Variants of a minibinder against shikimate kinase

The target is shikimate kinase from Hyphomicrobiales, an enzyme of the pathway that makes aromatic amino acids. The site is mostly helical, formed by one helix near the N terminus and another near the C terminus, with a charged stretch to one side. All structures and binding outcomes here are computational estimates, and none has been measured.

Target sequence: MENVLIYLVGFAGTGKLTIARALAEATSAKVVDNQWINNPIFGLLDHDRLTPYPEGVWRQIDKVREAVLETVATLGAPHASYIFTHEGFEDDASDRQIYEAIRETAQRRKARFLPVRLLCNEDEIAKRVVSPERALRLKSMDPERSRNAVRNSTVLKPNHENELTLDISDKQPADVVVLILEQVAHCKT

Starting binder, 63 residues: LEIKIDFIVFVNNAGDDDDNPDYYDSFSYIVQYSYEDDDGEEVIKTRVFYFERDDDGIPHLIN

Co-folded model of the target and the binder:
């Protein structure tokens, strides 16, 4: 697998980072986790995690993302592959801009682009978000927020010709990895 | 019959969307291997081996 950009999008609790890391190990791709992009900025702030961040925080995160994407587009090896993760909502304009920037990065590389939507039902996702591992990584552990996302929102829709949509409610992360690897083999340029 | 191992990938299945390799009560190995069939064509197989640890921490294959 050379010069492939995979974009994993789903709500909190869908195992995006677990799936991304396994894909990277199988393929020698590099993981670009969205929370990893946020953390250089979040790690400098005393925030209660209960209130919205000021708009200035998001502007600094956007600068970090811009530097990461420019590096991938212009300094990354021509054969390198990348796996992006994103908690993206269909009706969120900022999430749309993030997706478009990642898609444009794939175009600038002339990469095969595989967007993957990970769907999980509200009962299952609520169970998945309440783990000790998420607390250690400063991730959300609010099962009612995750139920509300599934109930009242839609995972971002790339509307891309290579798009793969997977309901993972009854799947282990390893099963999802295998399905994605199979799709990469059939991905059109 | 000569079998080539293309990759072996560890997955911690116990977490949700996050992974902690230090804590794996439920885990899998994804194994991709290849061989030539009787017609000389490459055959690629992908298998998943599922494990769960018992109360003593001993892993058991549960496929």
């Amino acid at each position: 697998m050379e010069n492939v950009l995979i974009y994993l999008v789903g709500f909190a609790g869908t195992g995006k980072l677990t799936i991304a890391r396994a894909l990277a190990e199988a393929t020698s791709a590099k993981v670009v986790d969205n929370q990893w992009i946020n953390n250089p900025i979040f790690g400098l702030l005393d925030h209660d995690r209960l209130t919205p961040y000021p708009e200035g925080v998001w502007r600094q995160i956007d600068k970090v993302r811009e530097a990461v994407l420019e590096t991938v587009a212009t300094l990354g090896a021509p054969h390198a592959s990348y796996i992006f993760t994103h908690e993206g909502f269909e009706d969120d304009a900022s999430d749309r801009q993030i997706y478009e920037a990642i898609r444009e990065t794939a175009q600038r590389r002339k990469a095969r682009f595989l967007p993957v939507r990970l769907l999980c039902n509200e009962d299952e996702i609520a169970k998945r978000v309440v783990s000790p591992e998420r607390a250690l990584r400063l991730k959300s552990m609010d099962p009612e927020r995750s139920r509300n996302a599934v109930r009242n929102s839609t995972v971002l829709k790339p509307n891309h010709e290579n798009e793969l949509t997977l309901d993972i409610s009854d799947k282990q992360p390893a099963d999802v990895v295998v399905l994605i690897l199979e799709q990469v083999a059939h991905c059109k340029t | 019959l000569e079998i080539k191992i293309d990759f072996i990938v560890f997955v911690n299945n116990a977490g949700d969307d996050d992974d902690n390799p230090d804590y794996y009560d439920s885990f899998s190995y994804i194994v991709q291997y290849s061989y030539e069939d009787d017609d000389g064509e490459e055959v690629i197989k992908t298998r998943v081996f599922y494990f769960e640890r018992d109360d003593d921490g001993i892993p058991h294959l549960i496929n």

The starting design lays three strands across the site. On the first, binder Phe7 touches target Ala26, binder Val9 rests on target Ala22, Glu25 and Ala26, and binder Val11 meets target Pro173 and Ala174. Ile30, on the second strand, covers target Ala174, Val177 and Val178. On the third, Thr46 touches target Val178 and Tyr50 hydrogen bonds to target Asp175. In the binder loop after the first strand, Asn13 lies against target Gln172 and Pro173, while Asp16, Asp17 and Asp18 form salt bridges with basic target residues. This design is the first reference, and each candidate is built on the reference and compared with it.

Candidate 1, p.Asn13Tyr/p.Asp16Gln, is predicted to bind worse and is set aside. Tyr13 keeps the contacts with target Gln172 and Pro173 and reaches Ala174, hydrogen bonding to its backbone. The neutral Gln16 loses the salt bridge to target Arg134 and only grazes Pro132 and Glu133. The binder shifts, bringing its Val48 onto target Ala174 and costing Tyr50 its packing against target Asp175. Either substitution could be responsible.

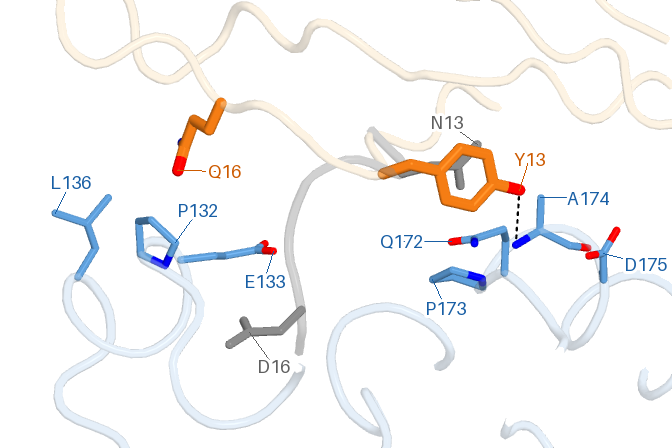
Close-up of p.Asn13Tyr/p.Asp16Gln, with old side chains in gray, new ones in orange, and target residues including Glu133, Gln172 and Ala174 in blue. Each close-up shows one of several predicted models, with close polar atoms joined by dashes; a bond that most other predictions lack is treated as absent in the text.

Candidate 2, p.Asp16Gly, leaves predicted binding about the same, so the reference stays. The salt bridge to target Arg134 disappears with the side chain, and the glycine backbone hydrogen bonds to target Thr18. The bridge may be worth little, or the new bond may make up for it.

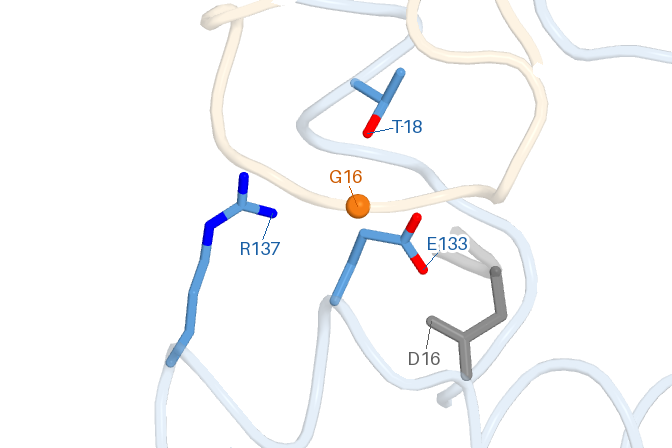
Binder p.Asp16Gly with target Thr18, Glu133 and Arg137.

With p.Asp18Glu/p.Asp19Asn, candidate 3 is predicted to bind about as well as the reference and is not kept. Binder Asp18 pairs with target Arg134 and Arg137, and binder Asp19 brushes Arg137, but neither replacement holds a lasting contact. As the binder moves, its Asp16 trades target Arg134 for Arg21. This loop seems able to settle among alternative charged partners.

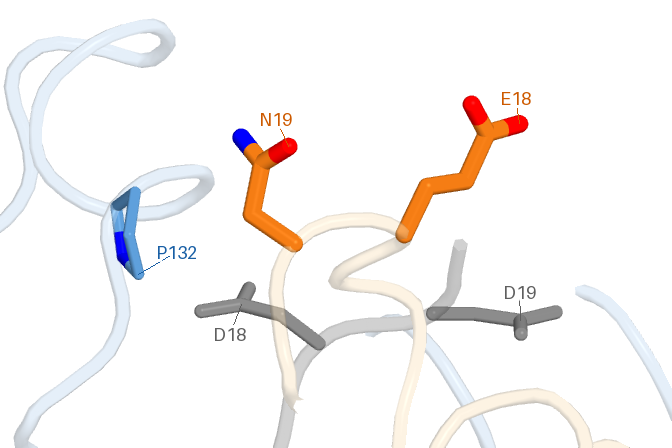
Binder p.Asp18Glu/p.Asp19Asn with target Pro132.

Candidate 4, p.Asp16Gly/p.Asn20Asp, makes no real difference to predicted binding, and the reference stands. Gly16 again exchanges the bridge to target Arg134 for a backbone hydrogen bond to target Thr18. The binder repositions, and its loop residue 20 goes from skimming target Leu136 to skimming Ser131, so the added charge finds no evident partner.

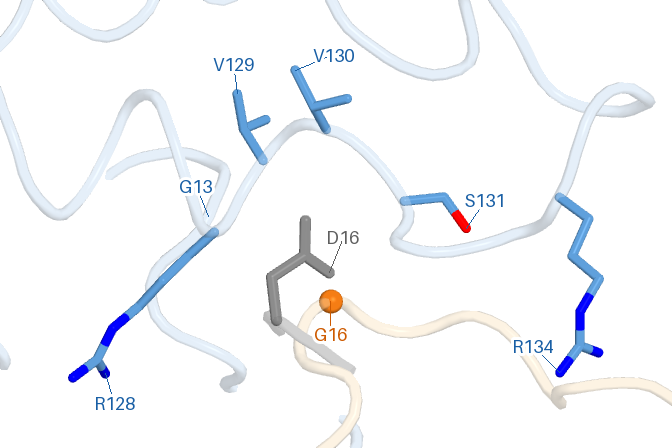
The p.Asp16Gly substitution with target residues including Gly13, Ser131 and Arg134.

Candidate 5, p.Asn13Thr/p.Asp19Trp, is predicted to bind worse and is dropped. The shorter, branched Thr13 hardly reaches target Gln172 and Pro173, where asparagine rests, and Trp19 makes no more of target Arg137 than aspartate does. In the altered pose, binder Asp17 pairs with target Arg21 and binder Tyr24 meets target Glu133. Weaker packing at position 13 is a plausible cause, although the pair does not isolate it.

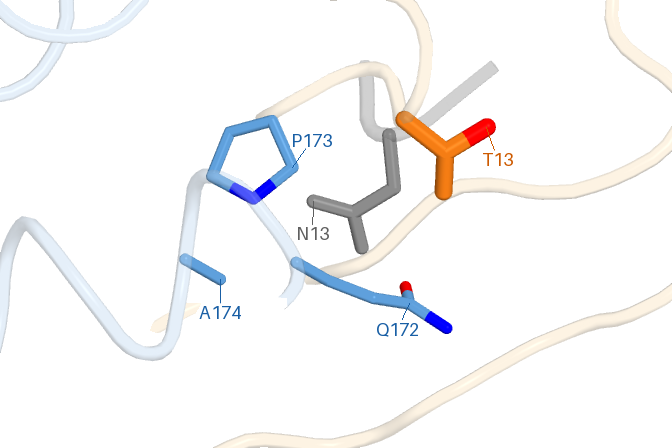
The p.Asn13Thr substitution with target Gln172, Pro173 and Ala174.

For candidate 6, p.Val11Asp, predicted binding is far worse, and valine stays. In the reference this first-strand side chain lies against the nonpolar Pro173 and Ala174 of the target. The variant cannot be placed reliably, so its contacts are unknown. A likely reason is that a carboxylate here would have to shed water without a positive charge to compensate.

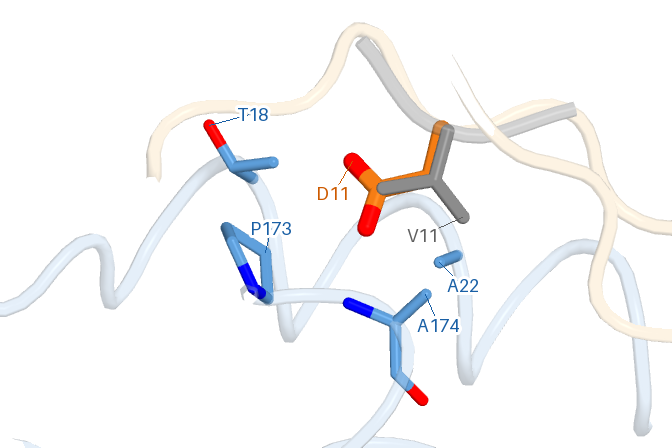
Binder p.Val11Asp laid onto the reference pose, with target Thr18, Ala22, Pro173 and Ala174.

Candidate 7, p.Val9Phe, is also predicted to bind far worse and is discarded. Binder Val9 sits against target Ala22, Glu25 and Ala26, whereas the variant has no dependable pose. Alanines let a strand approach a helix closely, so there is probably no room for an aromatic ring, however hydrophobic it is.

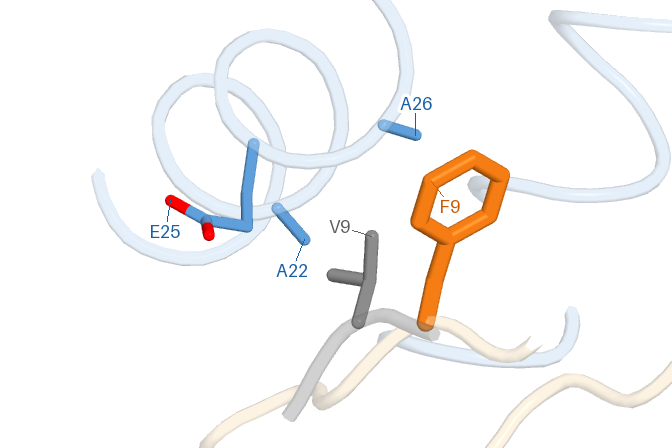
Binder p.Val9Phe with target Ala22, Glu25 and Ala26.

The substitution in candidate 8 is p.Asn13His, which is predicted to bind worse and is not retained. Histidine stays against target Gln172 but loses Pro173, and the binder moves. This ties a loss to position 13 alone. Together with the tyrosine and threonine candidates, it suggests that the size and shape of asparagine suit this spot at the start of the target's C-terminal helix.

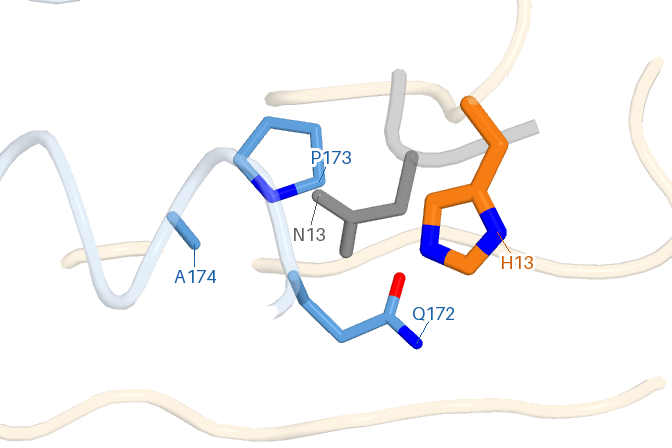
Binder p.Asn13His with target Gln172, Pro173 and Ala174.

Candidate 9, p.Asp16Glu, comes out level with the reference in predicted binding and does not replace it. Glutamate keeps the negative charge, yet lies against target Arg134 without the salt bridge, while its backbone hydrogen bonds to target Thr18. As with glycine, the bridge appears dispensable.

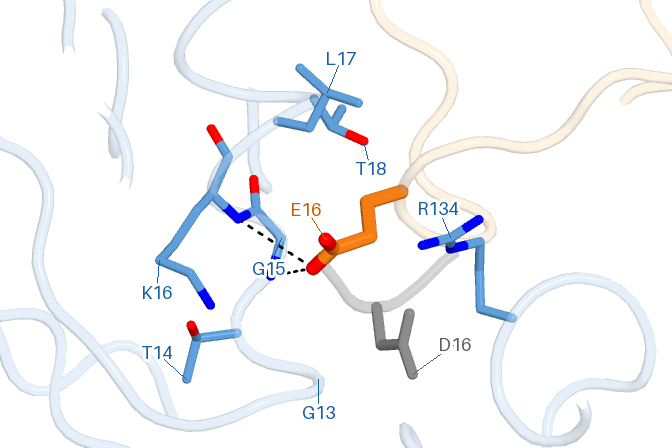
Binder p.Asp16Glu with target residues including Lys16, Thr18 and Arg134.

Candidate 10 carries p.Val9Tyr/p.Val11Tyr and is predicted to bind far worse, so both valines remain. They normally cover the target surfaces around Ala22 and Pro173, and with tyrosines no trustworthy arrangement emerges. Crowding is the likely explanation. Since a ring at position 9 is already damaging alone, this says little about tyrosine at position 11.

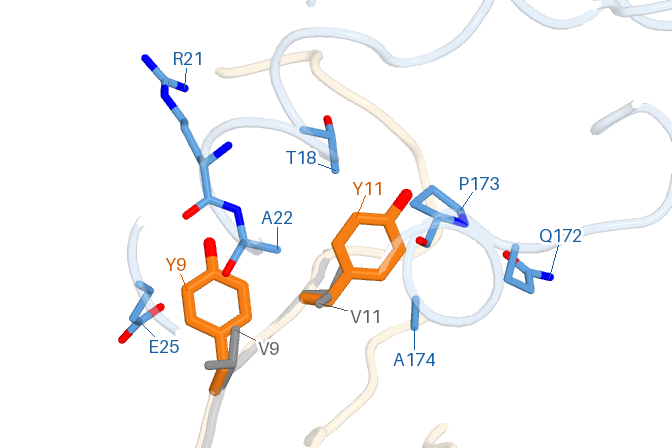
Binder p.Val9Tyr/p.Val11Tyr laid onto the reference pose, with target residues including Ala22, Glu25, Pro173 and Ala174.

Candidate 11, p.Asn12Pro, is predicted to bind better and becomes the reference. At the end of the first strand, asparagine only brushes target Thr18, whereas the proline ring settles against it. Its binder neighbors gain too: Val11 reaches target Ala22, Asn13 hydrogen bonds to target Gln172, and Ala14 meets target Glu133. Proline restricts the backbone, so it may help position this whole segment as well as adding nonpolar contact.

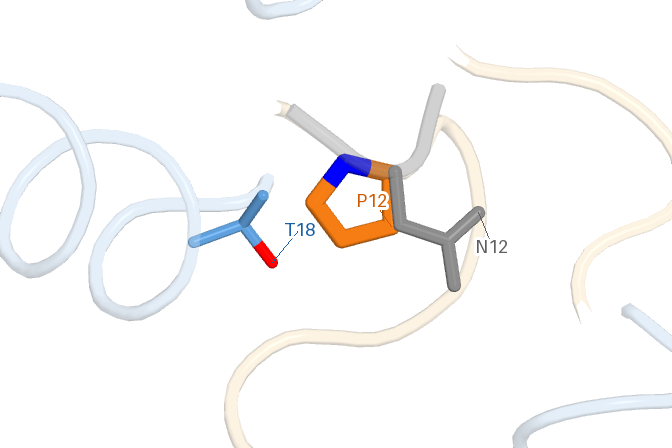
Binder p.Asn12Pro with target Thr18.

Candidate 12 adds p.Thr46Tyr and is predicted to bind better, so Tyr46 is carried forward with Pro12. Threonine on the third strand touches only target Val178, while tyrosine extends along the helix to Leu181 and Glu182. Elsewhere, binder Ser28 gains a hydrogen bond to target Gln172, and binder Asp16 loses its bridge to target Arg134. The wider coverage may contribute, but the benefit could also come from removing threonine.

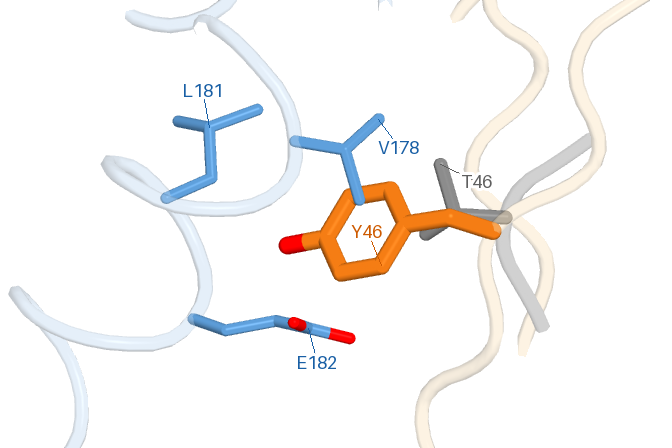
Binder p.Thr46Tyr with target Val178, Leu181 and Glu182.

With p.Asp16Gly/p.Asp18Ser, candidate 13 is predicted to bind better, and both substitutions join the reference. Before this change, binder Asp16 merely grazes target Ser131 and binder Asp18 has no stable partner. Afterward the Gly16 backbone hydrogen bonds to target Arg21, Ser18 remains free, and the binder shifts, losing the bond from Ser28 to target Gln172. Shedding unpaired charge or letting the loop bend differently may help. Glycine alone is neutral in the starting design, so the gain could reflect serine, the combination or the changed background.

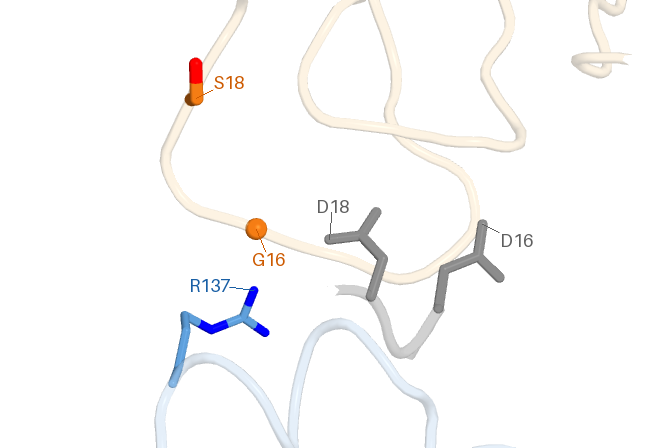
Binder p.Asp16Gly/p.Asp18Ser with target Arg137.

Candidate 14, p.Ile30Val, is predicted to bind about the same, and isoleucine is retained. The smaller second-strand side chain keeps target Ala174 and Val178 but loses Val177, while binder Phe7 picks up target Leu181. This hydrophobic patch apparently tolerates a small reduction in size.

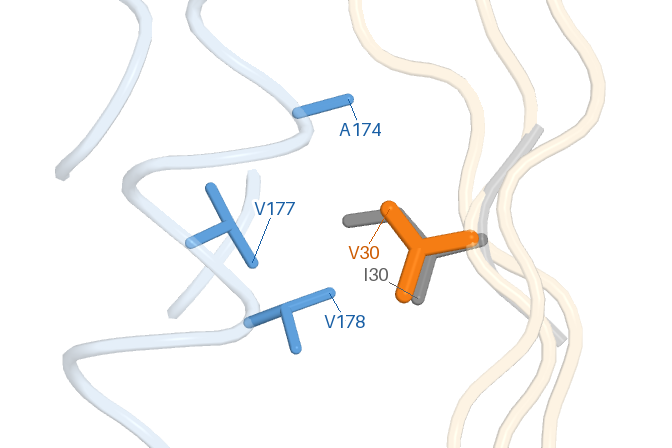
Binder p.Ile30Val with target Ala174, Val177 and Val178.

In candidate 15, p.Tyr23Thr leaves predicted binding essentially unchanged, and the reference holds. Neither side chain at this loop position engages the target consistently, which probably explains why the ring can go at no cost.

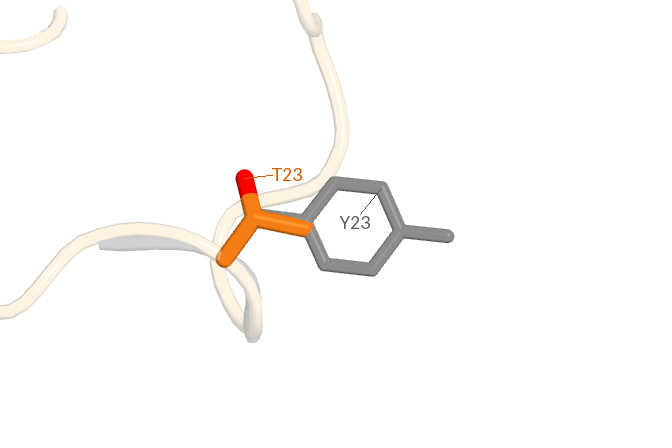
Binder p.Tyr23Thr, with no target residue near enough to be drawn.

Candidate 16, the reversion p.Tyr46Thr, is predicted to bind worse and is set aside. Threonine holds target Val178 but gives up Leu181 and Glu182, and binder Val11 loses target Ala22. The preference for tyrosine over threonine thus persists with the altered loop.

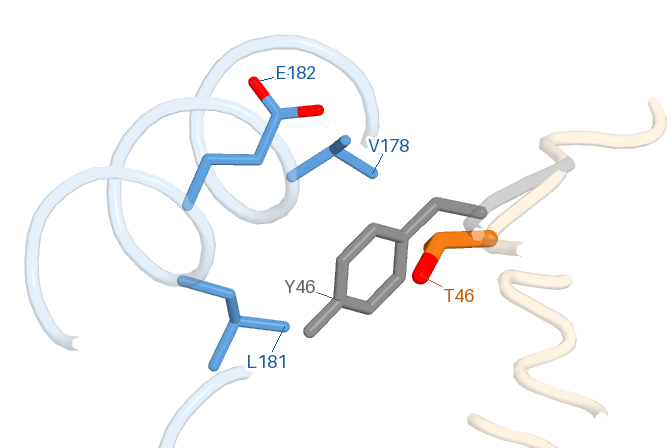
Binder p.Tyr46Thr with target Val178, Leu181 and Glu182.

Candidate 17, p.Tyr46Asn, is predicted to bind about as well as the reference, which keeps tyrosine. Like threonine, asparagine touches only target Val178, so reaching Leu181 and Glu182 cannot be essential. Binder Val48 gains a contact with target Ala174 that might compensate, but the contacts at position 46 do not explain why asparagine fares better than threonine.

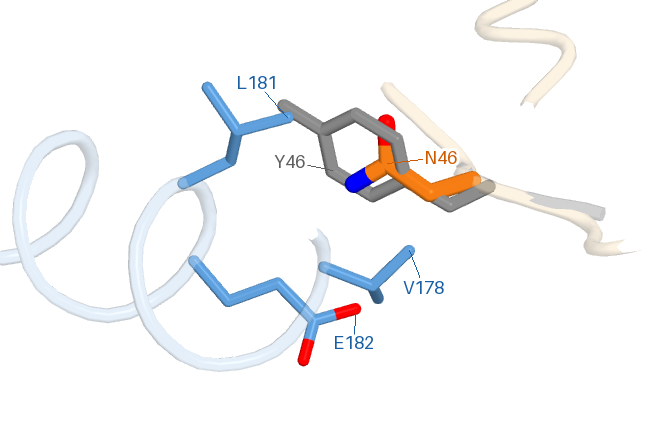
Binder p.Tyr46Asn with target Val178, Leu181 and Glu182.

The best design overall is candidate 13, which differs from the start by p.Asn12Pro/p.Asp16Gly/p.Asp18Ser/p.Thr46Tyr. It is predicted to bind far better than the starting design, and its interface is modelled with confidence.

Final binder: LEIKIDFIVFVPNAGGDSDNPDYYDSFSYIVQYSYEDDDGEEVIKYRVFYFERDDDGIPHLIN

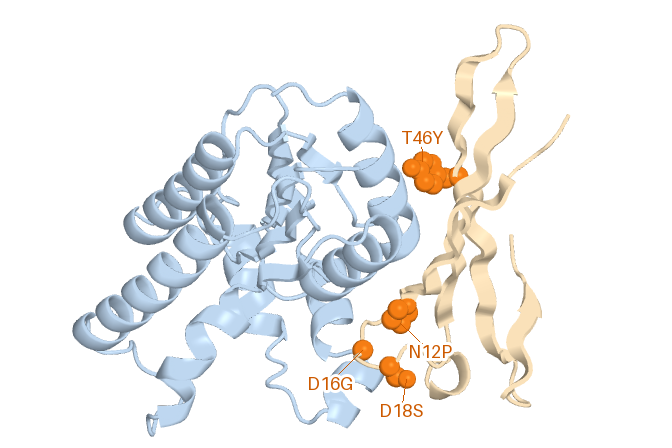
The whole final complex, with the target in pale blue, the binder in pale orange, and side chains that differ from the start as orange spheres.

The predictions favor a binder that sets compact hydrophobic side chains against the target's alanine- and valine-bearing helices. Binder Val9 and Val11 appear central, covering target Ala22, Ala26, Pro173 and Ala174, with isoleucine or valine at binder position 30 over target Ala174 and Val178. Proline is favored at position 12 against target Thr18, and asparagine at position 13 against target Gln172 and Pro173. At position 46, tyrosine and asparagine both serve. Binder Phe7 on target Ala26 and binder Tyr50 on target Asp175 also belong to the interface, though neither is varied.

In the binder loop, the predictions favor Gly16 with Ser18 in the final background, where the Gly16 backbone and the Asp17 side chain engage target Arg21. The starting salt bridges to target Arg134 and Arg137 appear unnecessary. Above all, the predictions argue against an aromatic ring at position 9 and a negative charge at position 11, and less strongly against threonine at position 46 and the tested replacements for Asn13.